The surface this binder covered was a stretch of strands and loops, dotted with aromatic side chains and bordered by charged ones, on a DUF402 domain-containing protein from Chloroflexota. The binder was a 65-residue miniprotein with three helices. Every structure and binding outcome here was computed, and none was measured.

The target sequence: MTDFTVYKCDHEGHVVWQYDGVVLERGAHFVCLQATFNGRESDAGFVTFRKGDVFTEWFYTDRWYNVFRIEDGQNRQLKGWYCNITRPAVIEPASVRADDLALDVFVQPDGTVILLDEDEFDALDLPAADYQQAQHAVEAIRQRVTRRTAPFQDIQRP

The starting binder, our first working design: MSLRMIFIQFLNFVASNGVSDEDIDEVEERFEDFLEEVKDPDGKDRFKKLREFLKKAYEWLKRKR

Modelled complex:
Amino acid sequence: MTDFTVYKCDHEGHVVWQYDGVVLERGAHFVCLQATFNGRESDAGFVTFRKGDVFTEWFYTDRWYNVFRIEDGQNRQLKGWYCNITRPAVIEPASVRADDLALDVFVQPDGTVILLDEDEFDALDLPAADYQQAQHAVEAIRQRVTRRTAPFQDIQRP
Amino acid sequence: MSLRMIFIQFLNFVASNGVSDEDIDEVEERFEDFLEEVKDPDGKDRFKKLREFLKKAYEWLKRKR
């Protein structure tokens, strides 16, 4: 298994954080990684992370978001999808980077969509085109959730 | 992405590198103090300040090892 590096950048393109993941799949417009949460139990508010939780992460070169599907590491129960609104990813052979635009979407296992950090997003001084793309990205996520299209196929409502 | 989410990822990273629970407790306490200090109404500089905070925290943890 080959390590692959994710660079998390702020809205100005400066790297704020980096971590490694294992490549599961590559497509023409995405990379899919797996990472494991090894820290102590942490409450993020919208979800609680526990040691062993598995993150399946899609980074897209043609969408203004990424998707982190979260499963409990002990019982494999789906916890939801954490989606960061970003500029489209730049994918390289051993790394990926994307600029975070503050806005986040959490999709609960039953398909309920929760918008996070709207006030922070509204306070950013983004170019109008980026602001519009970010808002379109939220709508695109809602549509995929409604239609249960990739990567939201596992939604657990009738 | 929130400041807390990035901090959680930082803690996940340092936990994987053998940092003690006692040292993690100290860094968590410093992070809560940091959150009180970065009450920035427009939110513009807070990720820049977080990057500086994480760099300092990592340097401190490295010296303790």
């Amino acid at each position: 298994m080959t390590d692959f590096t994710v660079y998390k950048c702020d809205h100005e393109g400066h790297v704020v954080w980096q971590y490694d993941g294992v490549v599961l799949e590559r497509g023409a417009h995405f990379v899919c990684l797996q990472a494991t949460f090894n820290g102590r139990e942490s409450d993020a508010g919208f979800v609680t992370f526990r040691k062993g939780d598995v993150f399946t992460e899609w980074f897209y070169t043609d969408r203004w978001y990424n998707v982190f599907r979260i499963e409990d590491g002990q019982n494999r129960q789906l916890k939801g999808w954490y989606c960061n609104i970003t500029r489209p990813a730049v994918i390289e052979p051993a790394s990926v980077r994307a600029d975070d635009l503050a806005l986040d979407v959490f999709v609960q296992p039953d398909g309920t969509v929760i918008l996070l950090d709207e006030d922070e997003f509204d306070a950013l001084d983004l170019p109008a085109a980026d602001y519009q793309q970010a808002q379109h990205a939220v709508e695109a996520i809602r549509q995929r959730v409604t239609r249960r299209t990739a990567p939201f196929q596992d939604i657990q409502r009738p | 992405m929130s400041l807390r989410m990035i901090f959680i990822q930082f803690l996940n990273f340092v936990a994987s590198n053998g940092v003690s629970d006692e040292d993690i407790d100290e860094v968590e306490e410093r992070f809560e103090d940091f959150l009180e200090e970065v009450k920035d109404p427009d939110g513009k500089d807070r990720f820049k300040k977080l990057r500086e905070f994480l760099k300092k925290a990592y340097e401190w943890l490295k010296r303790k090892r």

Mutations always refer to the binder, and the residues they touch belong to the target.

Let's talk about S2K with M5W. S2 only grazed the target, while M5, in the first helix, lay against F46, F49 and Y82. The pair didn't change predicted binding. K2 formed salt bridges with D100 and D104, and W5 reached F68 and N84. But the pose shifted and the binder's M1 lost its backbone hydrogen bonds to those aspartates, so gains may have cancelled losses.

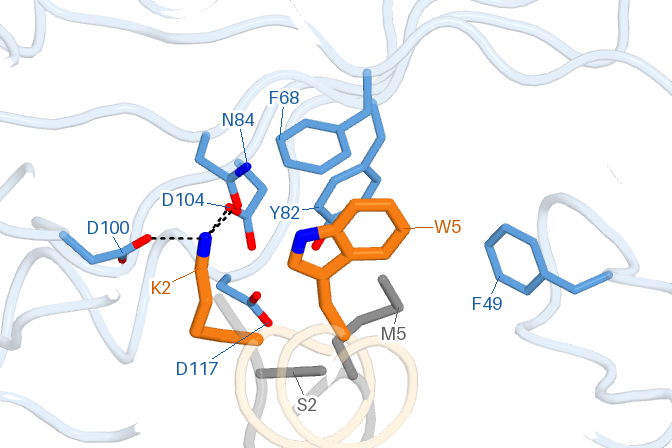
S2K and M5W near target F49, Y82, D100 and D104, with old side chains gray, new ones orange and target residues blue. Dashes in these pictures mark polar contacts in a single prediction; the text counts only contacts that most of the models share.

Next came M1R, at the binder's tip, where methionine rested on K8 and N84. This was a weaker predicted hit than the working design, with no reliable pose. Arginine may have been a poor fit beside the target's positively charged K8.

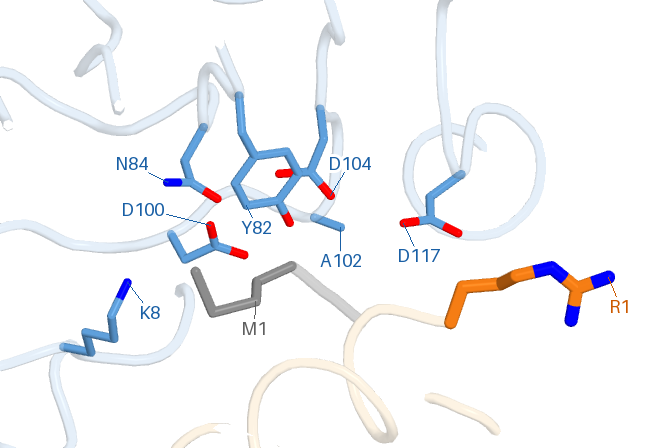
M1R laid onto the earlier pose, near target K8, N84, D100 and D104.

S16P and R46K changed a first-helix serine that brushed N38 and a third-helix arginine paired with E120. Against the working design, this candidate tied on predicted affinity. P16 made no lasting contact, and K46 kept the salt bridge.

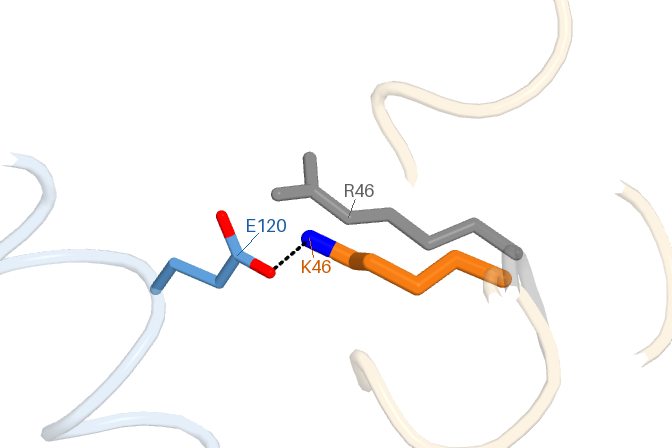
R46K beside target E120.

R46K was also tried alone, replacing that arginine against E120. It looked like neither a better nor a worse binder in the prediction. Lysine lost the packing but kept the charge pair, suggesting that either positive side chain would serve.

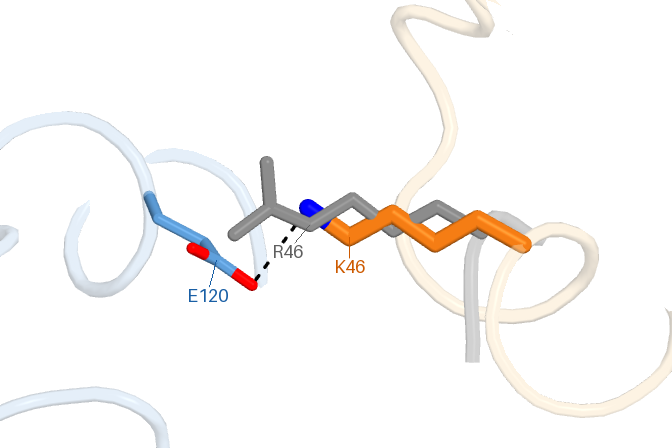
R46K as a single mutation, with target E120.

F10E and E28W replaced a phenylalanine resting on W17 and a glutamate paired with R40. Predicted binding went down sharply, and no dependable pose emerged. Putting charge against an aromatic ring and removing a salt bridge could each have been costly.

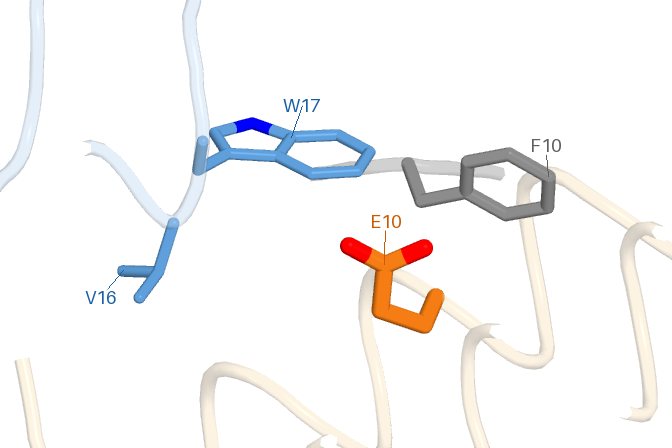
F10E near target V16 and W17.

Now let's talk about Q9M with N12D, both in the first helix. Q9 touched K8, while N12 lay on F37 and N38 and hydrogen-bonded to the backbone of N38 and G39. The pair helped predicted binding and became the working design. M9 added W17 and Y19, plausibly because a flexible, greasy chain suited those rings, and D12 kept the backbone bonds. Neither mutation was tested alone.

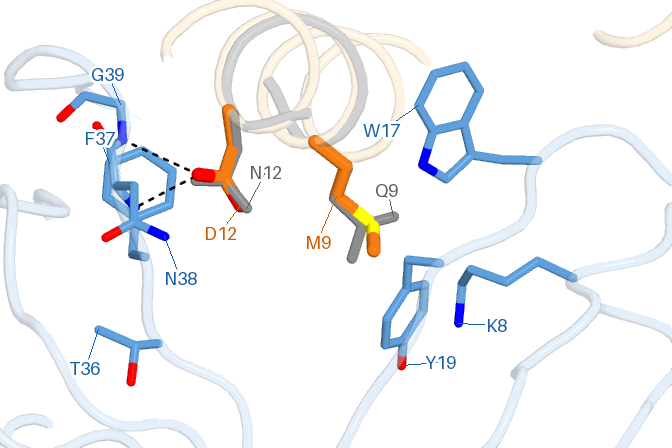
Q9M and N12D near target K8, W17, Y19, F37, N38 and G39.

M9W and I24W enlarged that methionine on K8, W17 and Y19, and a second-helix isoleucine on R40. This binder was a weaker predicted hit. W24 kept R40 and added G39, but W9 traded all its partners for F55, perhaps being too bulky for the methionine's place.

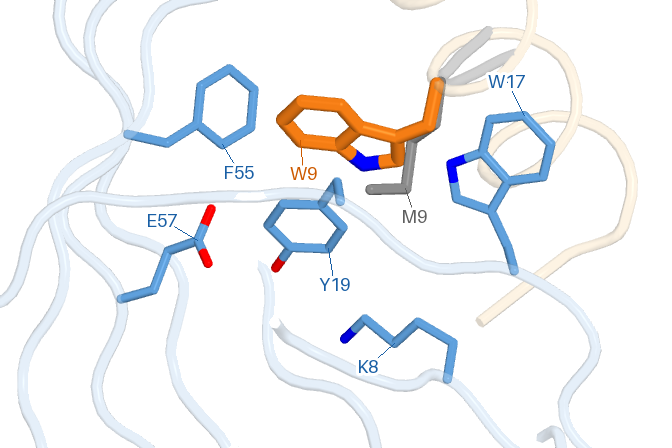
M9W near target K8, W17, Y19 and F55.

F47Y and R51M moved us to the third helix, where F47 lay on D10 and V16, and R51 touched V16 and paired with D10. The candidate tied the working design on predicted affinity. Y47 gained a hydrogen bond to D100, while M51 kept only V16, so one polar contact may have offset another.

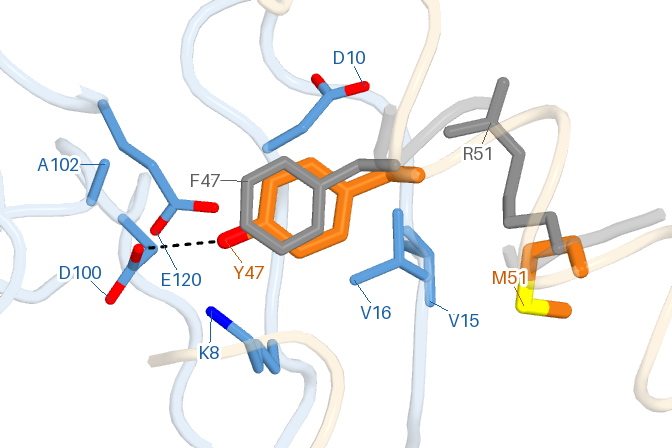
F47Y and R51M near target D10, V16 and D100.

F47Y by itself added just a hydroxyl to the ring on D10 and V16. Its predicted binding looked no better and no worse. The ring kept both partners, and this time no hydrogen bond to D100 appeared.

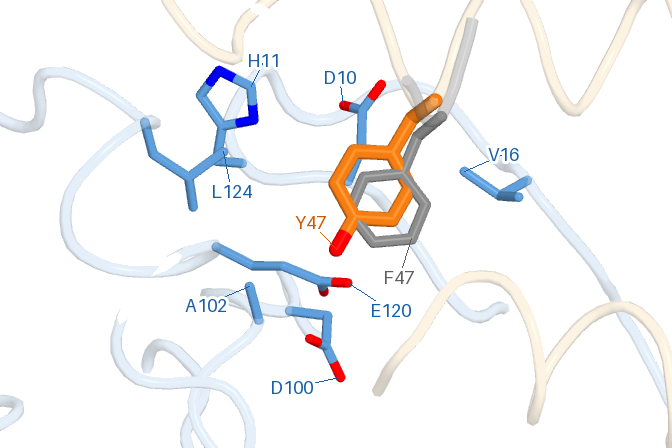
F47Y near target D10, V16 and D100.

M5V shortened the side chain sitting on F46, F49 and Y82. Predicted binding went up, and this became the working design. Valine kept the same partners, while the binder's M1 gained Y82 and its D12 packed against G39. A compact residue that favors fewer conformations may have let the helix settle, though the contacts don't establish that.

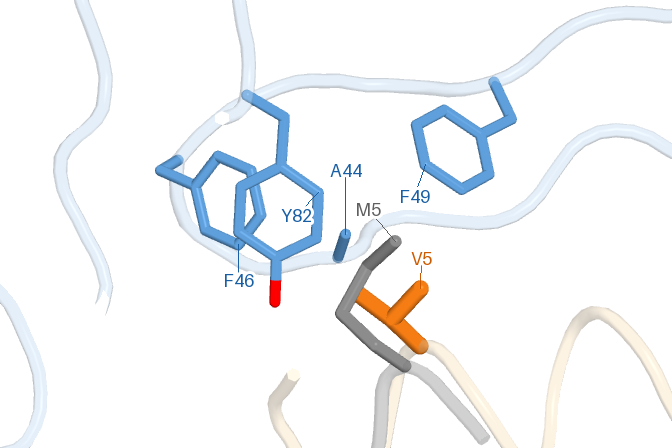
M5V near target A44, F46, F49 and Y82.

Let's take F10L, D12S and R46T together. The old residues held W17, the backbone of N38 and G39, and E120, respectively. The combination badly hurt predicted binding and left no trustworthy pose. Three separate footholds had been trimmed at once, so the blame could not be assigned.

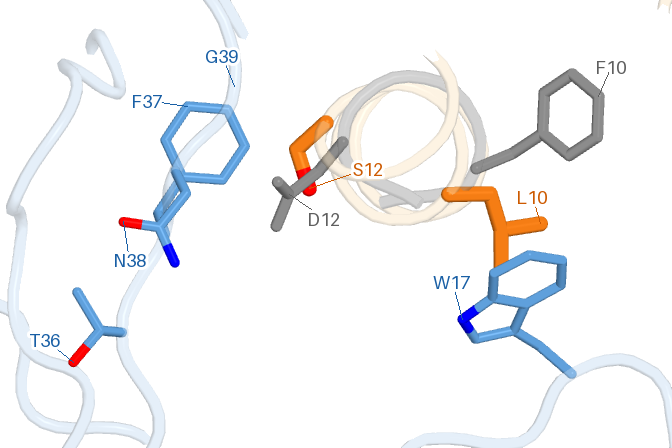
F10L and D12S laid onto the earlier pose, near target W17, F37, N38 and G39.

Then came I24L, F47Y and R51Q. I24 lay on R40, F47 now touched D10, V16 and D100, and R51 hydrogen-bonded to the backbone of V15. This was a stronger predicted hit, and all three were carried forward. L24 and Q51 preserved their contacts, Y47 hydrogen-bonded to D100, and the binder's K48 gained a salt bridge with the target's E12. Those polar additions may have helped, but F47Y alone had tied earlier, so the credit stayed with the set.

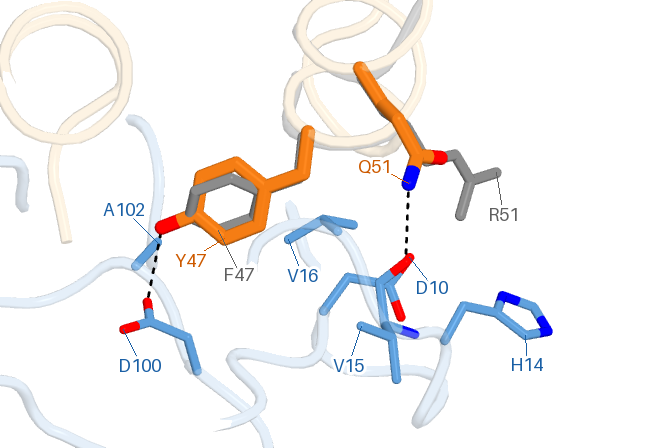
F47Y and R51Q near target D10, V15, V16 and D100.

K44S, K48P and L54F came next. K44, in a loop, skimmed H11, A123 and L124; K48 engaged E12 and H14; and L54 rested on W17. Against the working design, this candidate lost on predicted affinity. F54 stayed on W17, but S44 and P48 held nothing consistently. Losing the lysine contacts probably cost something, and proline may have disturbed the third helix.

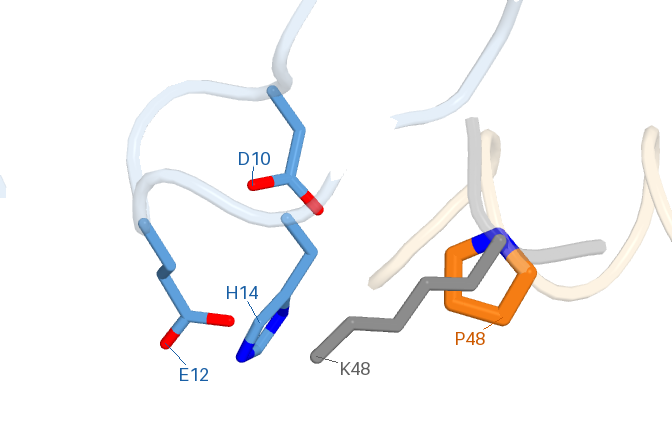
K48P near target D10, E12 and H14.

V19I and D42P altered two loop residues with no stable hold on the target. The variant looked like a better binder in the prediction and became the working design. I19 still made no regular contact, but P42 packed on D119 and E120, and the binder's R46 gained a salt bridge with D100. Removing a negative charge near an acidic patch, or stiffening the loop, could explain this, although D42P was never isolated.

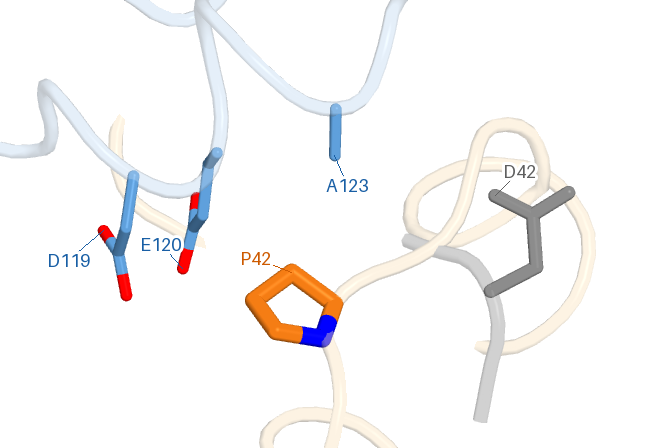
D42P near target D119, E120 and A123, with the old binder laid onto the new pose.

S2M and L24Y enlarged a serine whose backbone bonded to Y82 and D104, and the leucine on R40. Predicted binding went down. Both positions kept those contacts, and M2 added F46 and L116, but the binder's R46 lost D100 and A102. The extra bulk may have nudged the binder out of place.

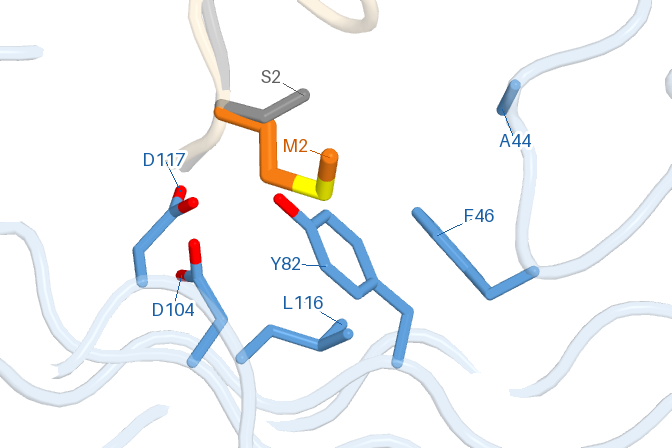
S2M near target F46, Y82, D104 and L116.

Let's talk about S2G with E59K, changing that same backbone-bonded serine and a third-helix glutamate with no regular partner. They left predicted binding about the same. G2 kept the bonds to Y82 and D104, which need no side chain, and K59 found no lasting partner.

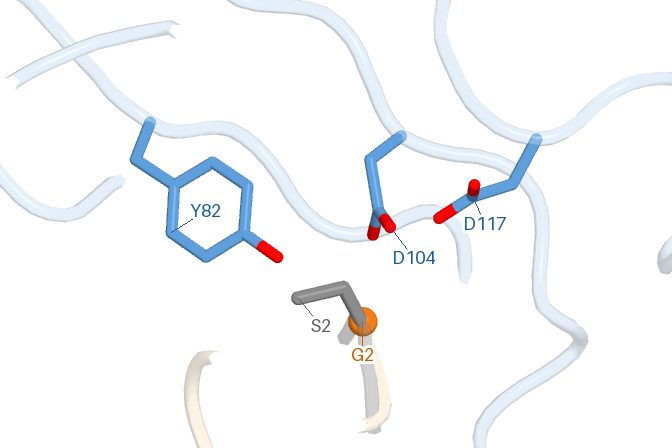
S2G near target Y82, D104 and D117.

K44S was tried alone, on a lysine that by now lay against L124 and D125. The binder with it was a weaker predicted hit. Serine lost both contacts, and the binder's P42 and R46 also gave up partners. The long lysine probably helped seat this whole loop against the target's acidic edge.

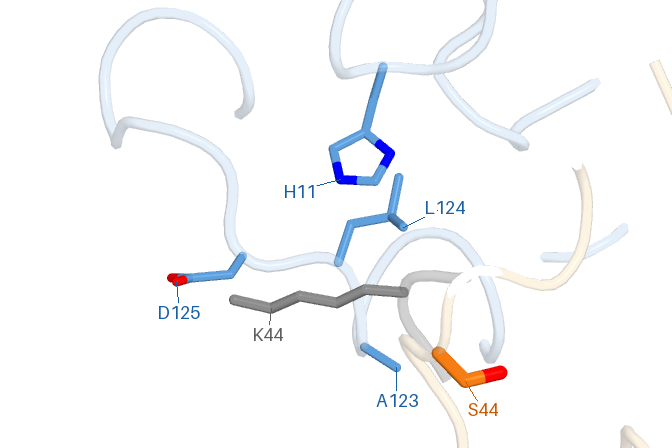
K44S near target H11, A123, L124 and D125.

N17L and E59K changed two helical residues, neither in sustained contact with the target. The candidate tied the working design on predicted affinity. Neither replacement engaged the target, which likely explains the tie.

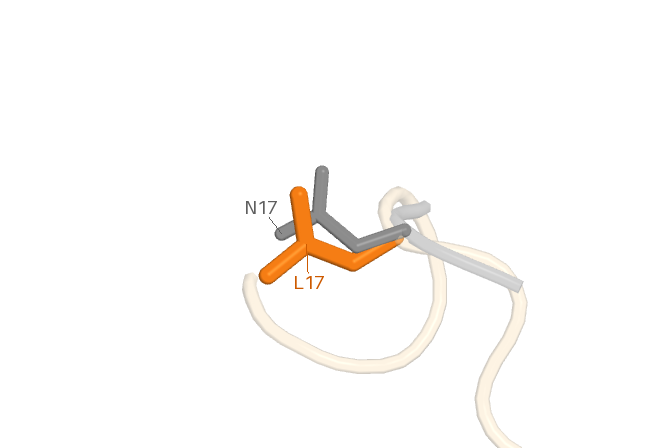
N17L, with no target residue close enough to draw.

The best design overall was therefore the one completed by V19I and D42P, which also carried M5V, Q9M, N12D, I24L, F47Y and R51Q. Its predicted binding was far better than the start's, with a confidently modelled interface.

Its sequence: MSLRVIFIMFLDFVASNGISDEDLDEVEERFEDFLEEVKDPPGKDRYKKLQEFLKKAYEWLKRKR

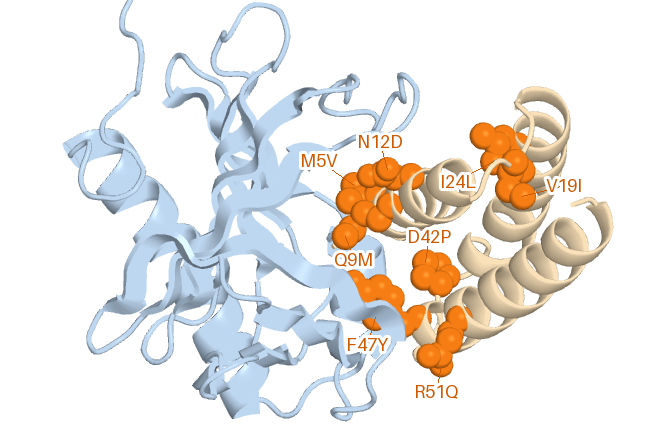
The final complex, with the target pale blue, the binder pale orange and side chains that differ from the start as orange spheres.

So what did this target want? The predictions favored a hydrophobic first helix against its aromatic surface: valine at binder position 5 on F46 and Y82, isoleucine at 8 on F37 and F49, and the binder's I6, M9, F10, F13 and L54 around W17. Methionine at position 1 lay on K8, Y82 and N84, with the backbone of positions 1 and 2 bonding to D104.

Around that core, they favored polar partners. The binder's D12 held the backbone of N38 and G39, and its D21, D25 and E28 paired with R40. Near the target's acidic residues, the preferred arrangement was proline at 42, lysine at 44, a positive charge at 46 and tyrosine at 47, with glutamine at 51 reaching the backbone of V15 and V16.

The clearest things to avoid were arginine at position 1 and serine at 44, each predicted to weaken binding alone. Tryptophan at 9, large aromatics at 24, methionine at 2, proline at 48 and replacements for the binder's F10 also fared poorly, but only in combinations, so those warnings are less certain.